The target was S-adenosylmethionine decarboxylase proenzyme from Bacillales.

Target sequence: MNTMGRHVIAELKDCNLEKLIDMQYMERVFVDAALEAGAEVREVVFHKFAPYGISGVVIISESHLTIHSFPEHKYASIDIYTCGDLDPHVAANYIMGSLEAKSTQSLELSRGIGPIKINQ

Starting minibinder sequence: MSKRTKELLEQIQATDDLNEWAELAHQLFDVLSREMDEGFAKIAEGNKAAFFKAMQDFSEASMIALQRLEELQERAAQ

All structures and binding outcomes described here were predicted computationally, not measured.

The first candidate put tyrosine in place of both Phe29 and Phe58, and phenylalanine in place of Gln67. Both original rings touched target Ile9, while Gln67 grazed target Glu11. Predicted engagement fell, and no reliable pose emerged. The added hydroxyls may have suited this largely nonpolar patch poorly.

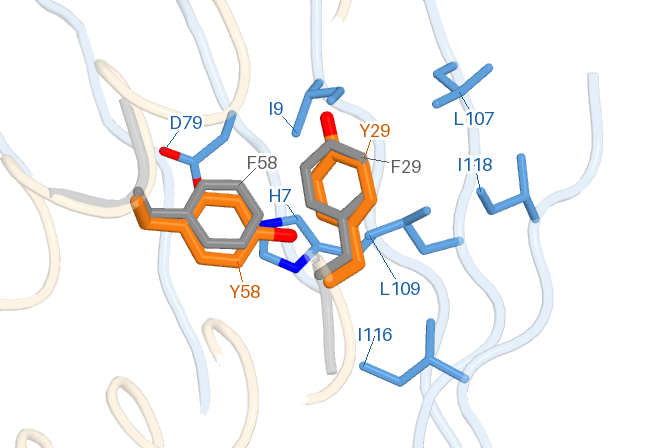
Tyrosine in place of Phe29 and Phe58, overlaid on the earlier pose near target Ile9, with old side chains gray, new ones orange and target residues blue. Throughout, dashed lines are the polar contacts of just the one model drawn; some don't hold up in repeat predictions, and the text doesn't count them.

Next came tryptophan in place of Lys48, which paired with target Glu43, and phenylalanine in place of Leu66, which touched target Ile9 and Leu107. This binder was predicted to attach more firmly and became the running best. Trp48 lay against target Glu43 and Val45, and Phe66 additionally reached target Glu11, Gln105 and Ser106. Broader coverage of the sheet probably outweighed the lost salt bridge.

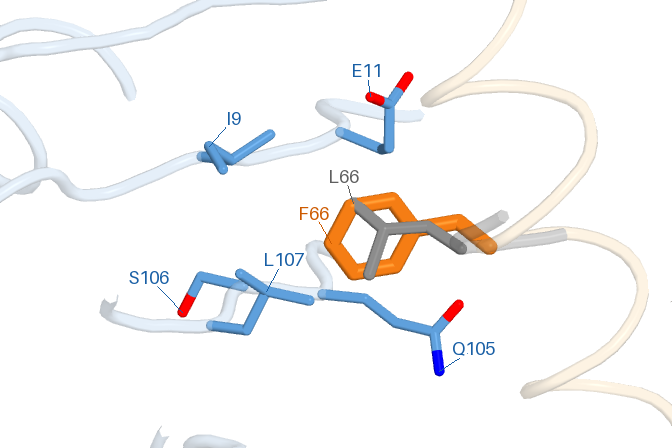
Phenylalanine in place of Leu66, beside target Ile9, Gln105 and Leu107.

Arginine in place of His26, which brushed target Gly114 and Ile116, came with lysine in place of Gln56, which touched target His68. According to the prediction, this variant bound better, and both substitutions were kept. Arg26 reached target Ile118, perhaps through its greater length, while Lys56 retained the His68 contact.

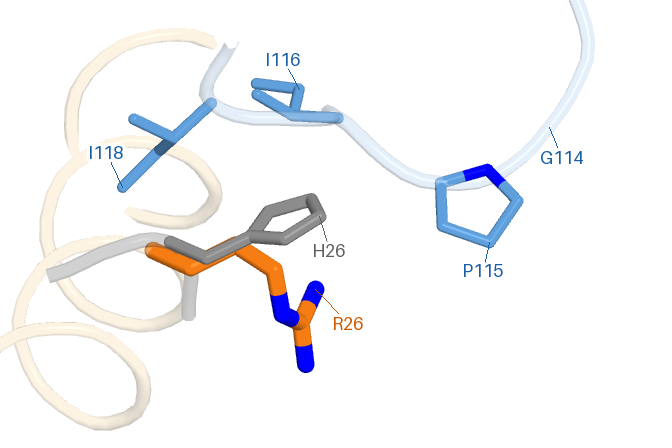
Arginine in place of His26, near target Ile116 and Ile118.

Methionine went in place of Phe29, which rested on target Ile9 and Leu109, and asparagine in place of Phe66, which covered target Glu11 and Gln105 through Leu107. Modelled binding decreased sharply, leaving no dependable pose. Losing both rings probably removed too much hydrophobic packing.

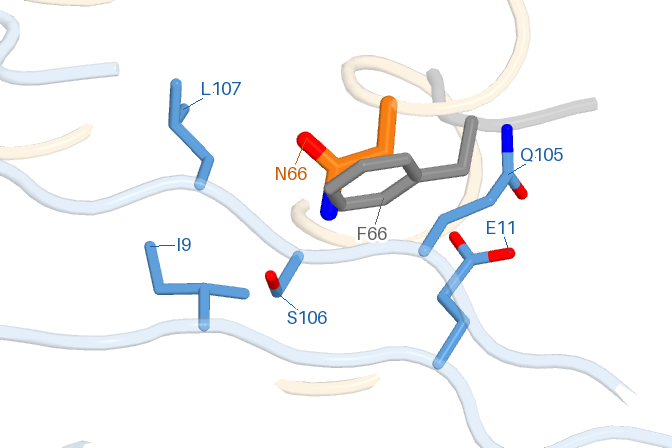
Asparagine in place of Phe66, with target Glu11 and Leu107.

The next candidate had tyrosine in place of Phe40 and Phe58, and isoleucine in place of Met63. On the target, these had touched Ile59; His7, Ile9 and Asp79; and Phe70 and Tyr75, respectively. Predicted binding went far down, with no trustworthy pose. Tyr58 had now featured in two losses, though never alone.

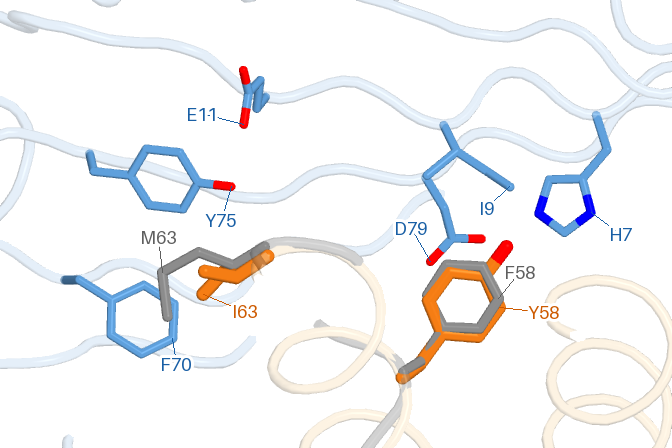
Tyrosine in place of Phe58 and isoleucine in place of Met63, near target Ile9 and Tyr75.

Glutamine was tried in place of both Phe29, on target Ile9 and Leu109, and Ser59, against target His68. Per the model, recognition was probably badly impaired, and the binder could not be placed with confidence. An amide may have been too polar for the first site, too large for the second, or both.

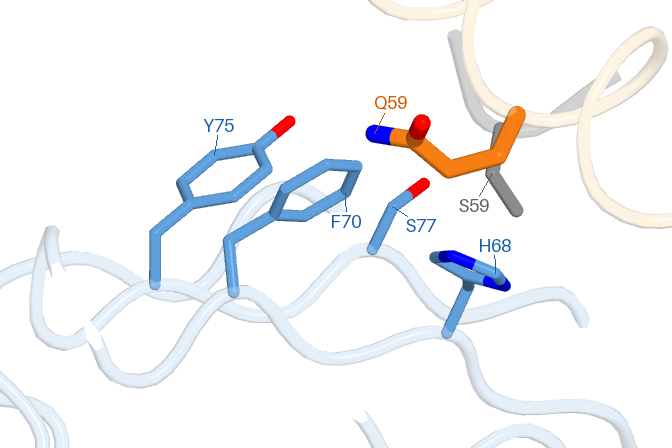
Glutamine in place of Ser59, near target His68 and Ser77.

Glutamate in place of Gln27, which had no lasting target contact, accompanied methionine in place of Phe66, over target Glu11 and Gln105 through Leu107. Predicted engagement was comparable to the running best, and neither was kept. Glu27 stayed free, while methionine covered the same residues as the ring, suggesting that aromaticity was unnecessary there.

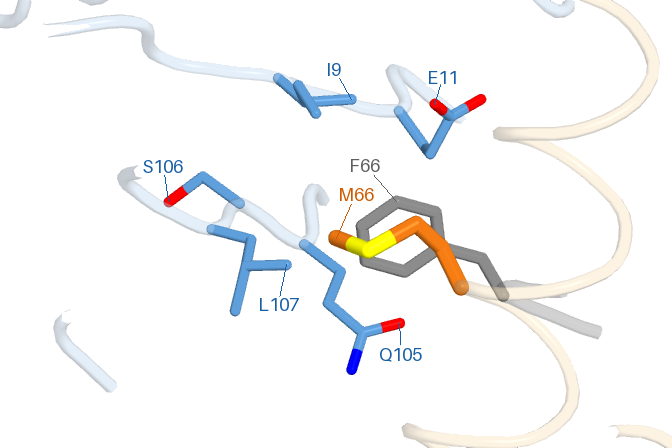
Methionine in place of Phe66, beside target Gln105 and Leu107.

Valine went in place of Trp48, on target Glu43 and Val45, and asparagine in place of Phe52, which spanned target Val45, His47 and Ser55 through Val57. The binder was expected to hold less firmly. Val48 met target His47, Asn52 made only glancing contact, and the pose shifted, probably because the smaller side chains left this patch underfilled.

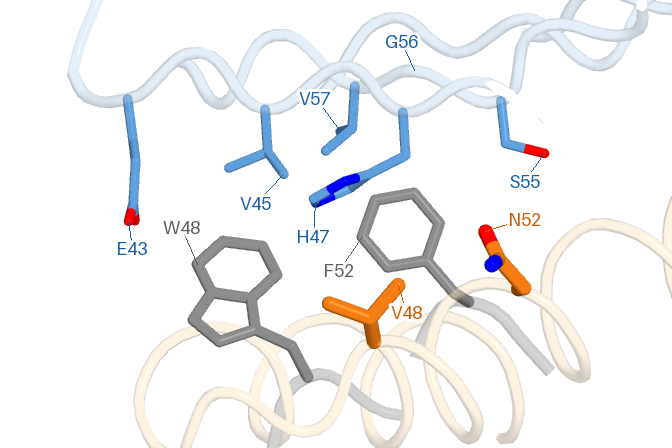
Valine in place of Trp48 and asparagine in place of Phe52, near target Val45 and His47.

Threonine in place of both Arg26, on target Ile118, and Ser33, which skimmed target His7, Arg111 and Ile116, joined methionine in place of Phe66, along the target's Gln105 strand. This variant was predicted to bind better and became the running best. Thr26 made little contact and Met66 kept the ring's partners, but Thr33 settled against target Arg111 and Ile116. Its extra methyl group may have helped, though it was not tested alone.

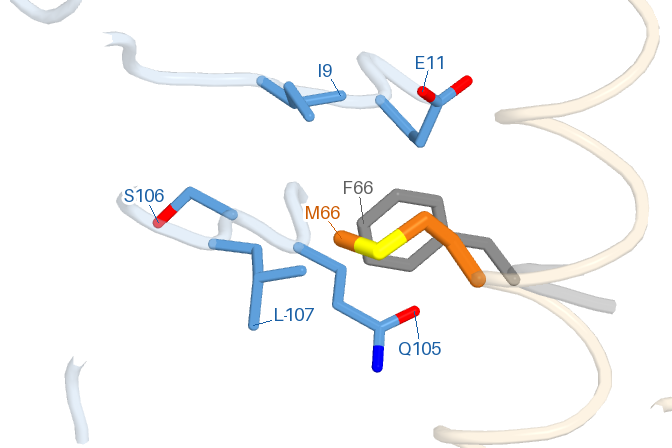
Methionine in place of Phe66, with target Glu11 and Ser106.

Tyrosine was then put in place of Phe40, which touched target Ile59, Glu62 and His64, and glutamate in place of Ser59, against target His68. Computed binding went down, despite hydrogen bonds from Tyr40 to the target's Ser61 backbone and from Glu59 to target Thr66. Glu59 sat near target Asp79, so repulsion was a plausible cause.

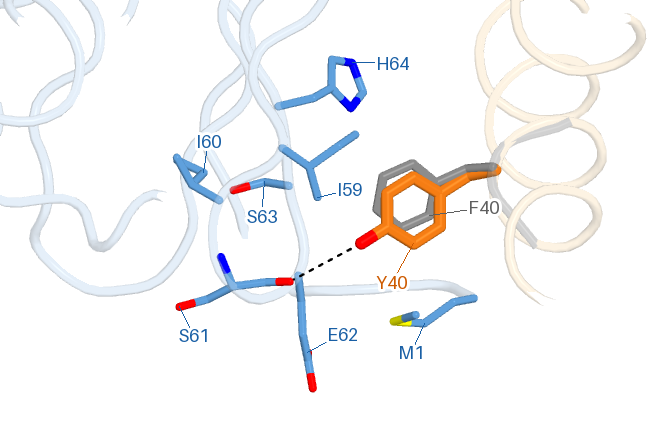
Tyrosine in place of Phe40, near target Ile59, Ser61 and His64.

Another candidate combined serine in place of Thr33, on target Arg111 and Ile116; isoleucine in place of Phe40, on target Ile59, Glu62 and His64; and phenylalanine in place of Met66, along the target's Gln105 strand. The model indicated severely impaired recognition. Ser33 kept only target Arg111 and Ile40 only target His64, while Phe66 added target Ile9. These modest changes did not explain so large a drop.

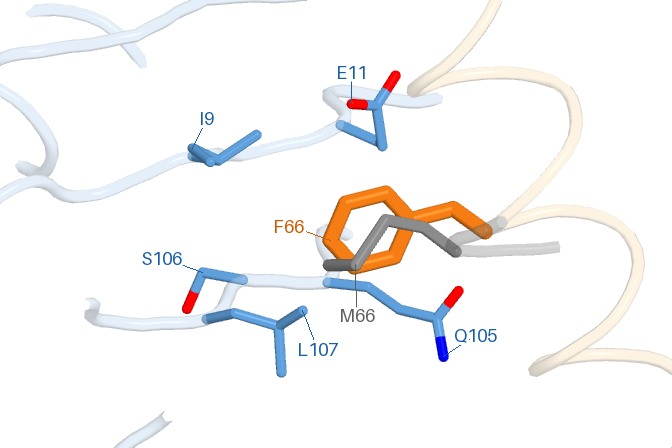
Phenylalanine in place of Met66, beside target Ile9 and Leu107.

Isoleucine in place of Phe40, on that same patch, was also combined with asparagine in place of Met55, on target Gly56 and Thr66, and alanine in place of Ser59, against target His68. Predicted engagement improved, and all three were carried forward. Ile40 fitted against target Val57, Ile59 and His64, Asn55 hydrogen-bonded to target Ser55, Thr66 and His68, and Ala59 touched target His68 and Phe70. The amide plausibly matched those polar neighbors better than methionine had, though its share could not be separated.

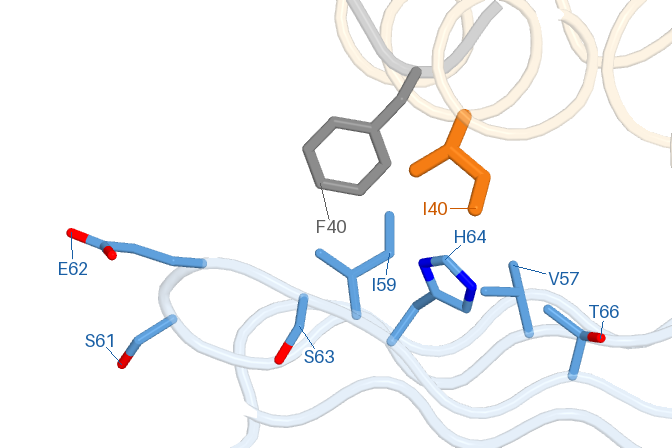
Isoleucine in place of Phe40, among target Val57, Ile59 and His64.

Serine went in place of Thr33, on target Arg111, and proline in place of Trp48, now touching only target Val45. The binder was predicted to attach about as firmly, and the running best stood. Neither new residue made firm contact, suggesting that both positions contributed little in this background.

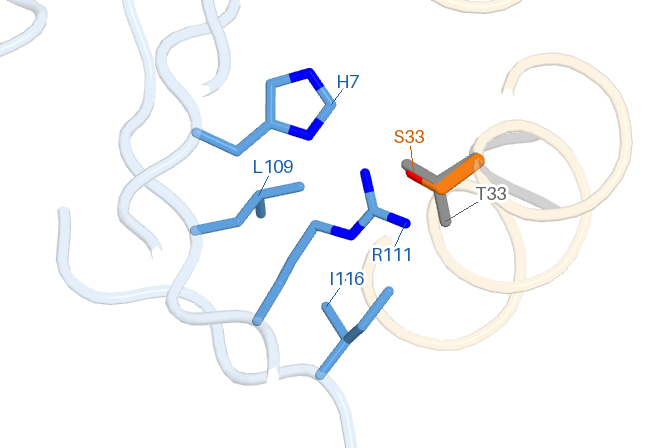
Serine in place of Thr33, near target Arg111 and Ile116.

Histidine in place of Asp37, the partner of target Arg111, came with tyrosine in place of Phe51, on target Gly56, Val57 and Thr66, and of Phe52, on target His47 and Ser55. In the prediction, this variant bound much like the running best and was not kept. His37 met target Tyr81, Tyr51 hydrogen-bonded to the target's Gly56 backbone, and Tyr52 touched target Phe49, Ser55 and His68, perhaps offsetting the lost salt bridge.

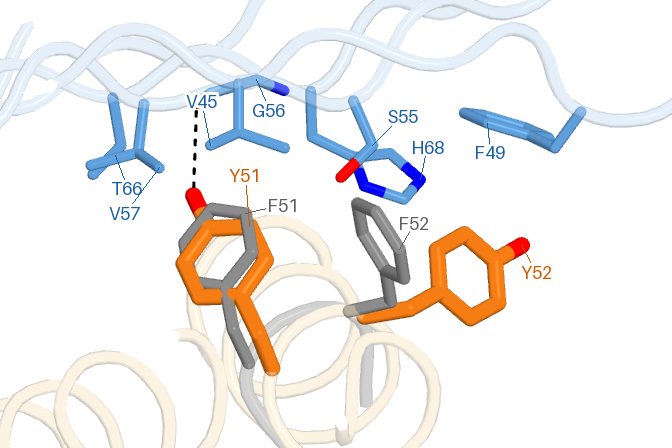
Tyrosine in place of Phe51 and Phe52, near target Ser55 and Gly56.

Valine was put in place of Ala59, against target His68 and Phe70, and arginine in place of Ser62, which hydrogen-bonded to target Glu11. Modelled binding decreased greatly. Arg62 formed salt bridges with target Glu11 and Asp79, but Val59 lost target Phe70 and the pose shifted. There was probably too little room for the added bulk.

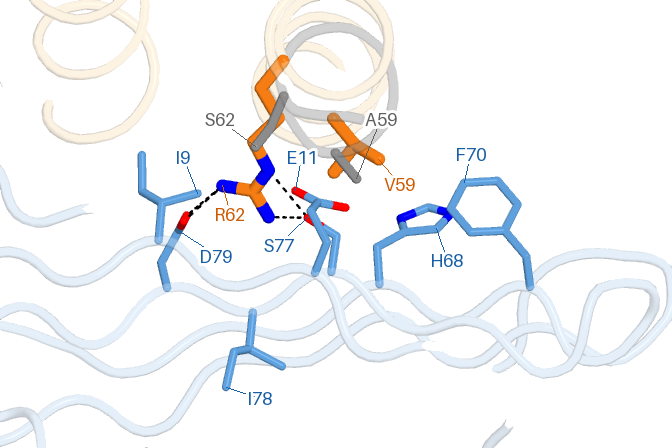
Valine in place of Ala59 and arginine in place of Ser62, near target Glu11, His68 and Asp79.

Lysine in place of Glu35, which had no stable target partner, accompanied serine in place of Trp48, on target Val45, and glutamine in place of Glu60, on target Phe70. Predicted binding stayed put, as did the running best. Lys35 remained free, Ser48 grazed Val45 and Gln60 kept its contact, so neither acidic charge seemed important.

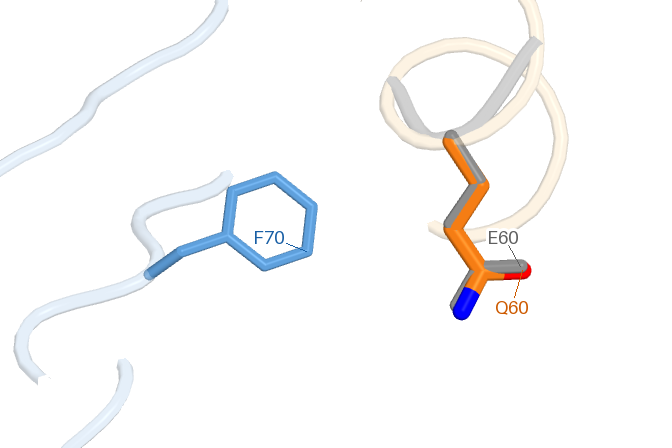
Glutamine in place of Glu60, beside target Phe70.

Tyrosine in place of Phe51, on target Gly56, Val57 and Thr66, was paired with serine in place of Met66, over target Glu11 and Gln105 through Leu107. Per the model, recognition probably suffered heavily. Tyr51 again bonded to the target backbone, and Ser66 hydrogen-bonded to target Gln105 but lost Ser106 and Leu107. Since Tyr51 had been tolerated earlier, lost methionine packing was the likelier cause.

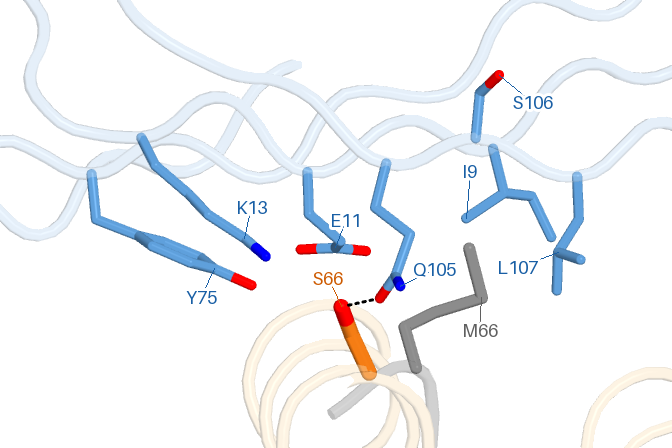
Serine in place of Met66, near target Glu11, Gln105 and Leu107.

Phenylalanine went in place of Ala22, which grazed target Ile118, with tyrosine in place of Asp37 and asparagine in place of Glu70, the salt-bridge partners of target Arg111 and Lys13. Predicted engagement was reduced. Phe22 touched target Ile118 and Gln120, Tyr37 met target His64 and Tyr81, and Asn70 hydrogen-bonded to target Gln105, apparently too little to replace both charge pairs.

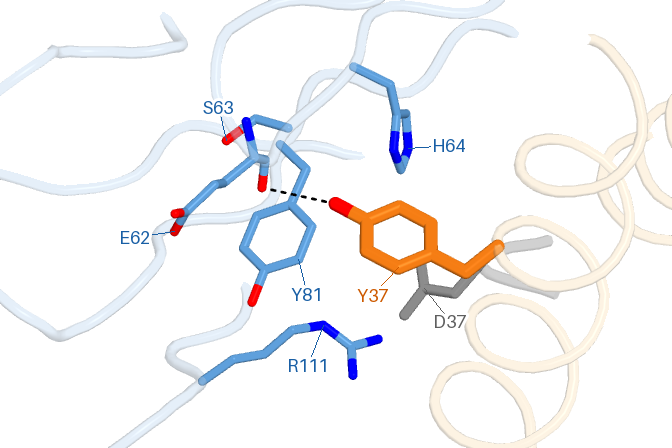
Tyrosine in place of Asp37, near target His64, Tyr81 and Arg111.

The best design overall was the candidate that brought in Ile40, Asn55 and Ala59 while retaining Thr26, Thr33, Trp48, Lys56 and Met66. It was predicted to bind far better than the start, with a confidently modelled interface.

Its sequence: MSKRTKELLEQIQATDDLNEWAELATQLFDVLTREMDEGIAKIAEGNWAAFFKANKDFAEASMIAMQRLEELQERAAQ

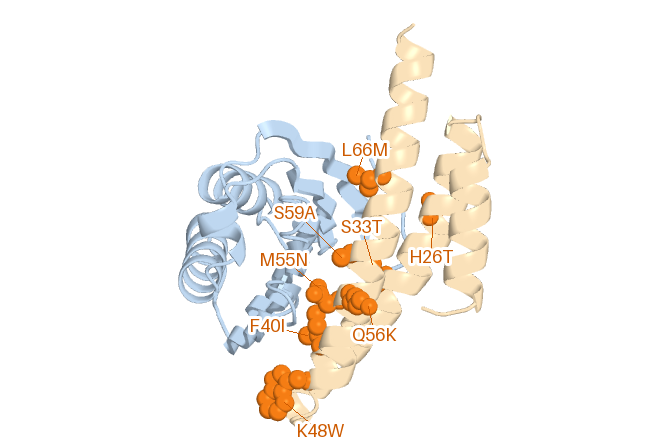
The final complex, with the target pale blue, the binder pale orange and side chains that differ from the start as orange spheres.

The predictions favored two helices laying hydrophobic side chains across the target's sheet: Phe29 and Phe58 around target Ile9, Ile40 and Phe51 around target Val57, an aromatic ring at binder position 52, and a large nonpolar residue such as Met66 along target Gln105 through Leu107. Between these, they favored compact residues, with Asn55 bonding to target Ser55, Thr66 and His68, Ala59 against target His68, and Ser62 bonding to target Glu11. Binder Asp37 and Glu70 complemented target Arg111 and Lys13, while binder positions 35, 48 and 60 tolerated change in the final background. Although substitutions were always tested in groups, the predictions argued against added polarity at binder positions 29 and 58, small polar residues at 52 and 66, added bulk at 59 and 62, and giving up both salt bridges together.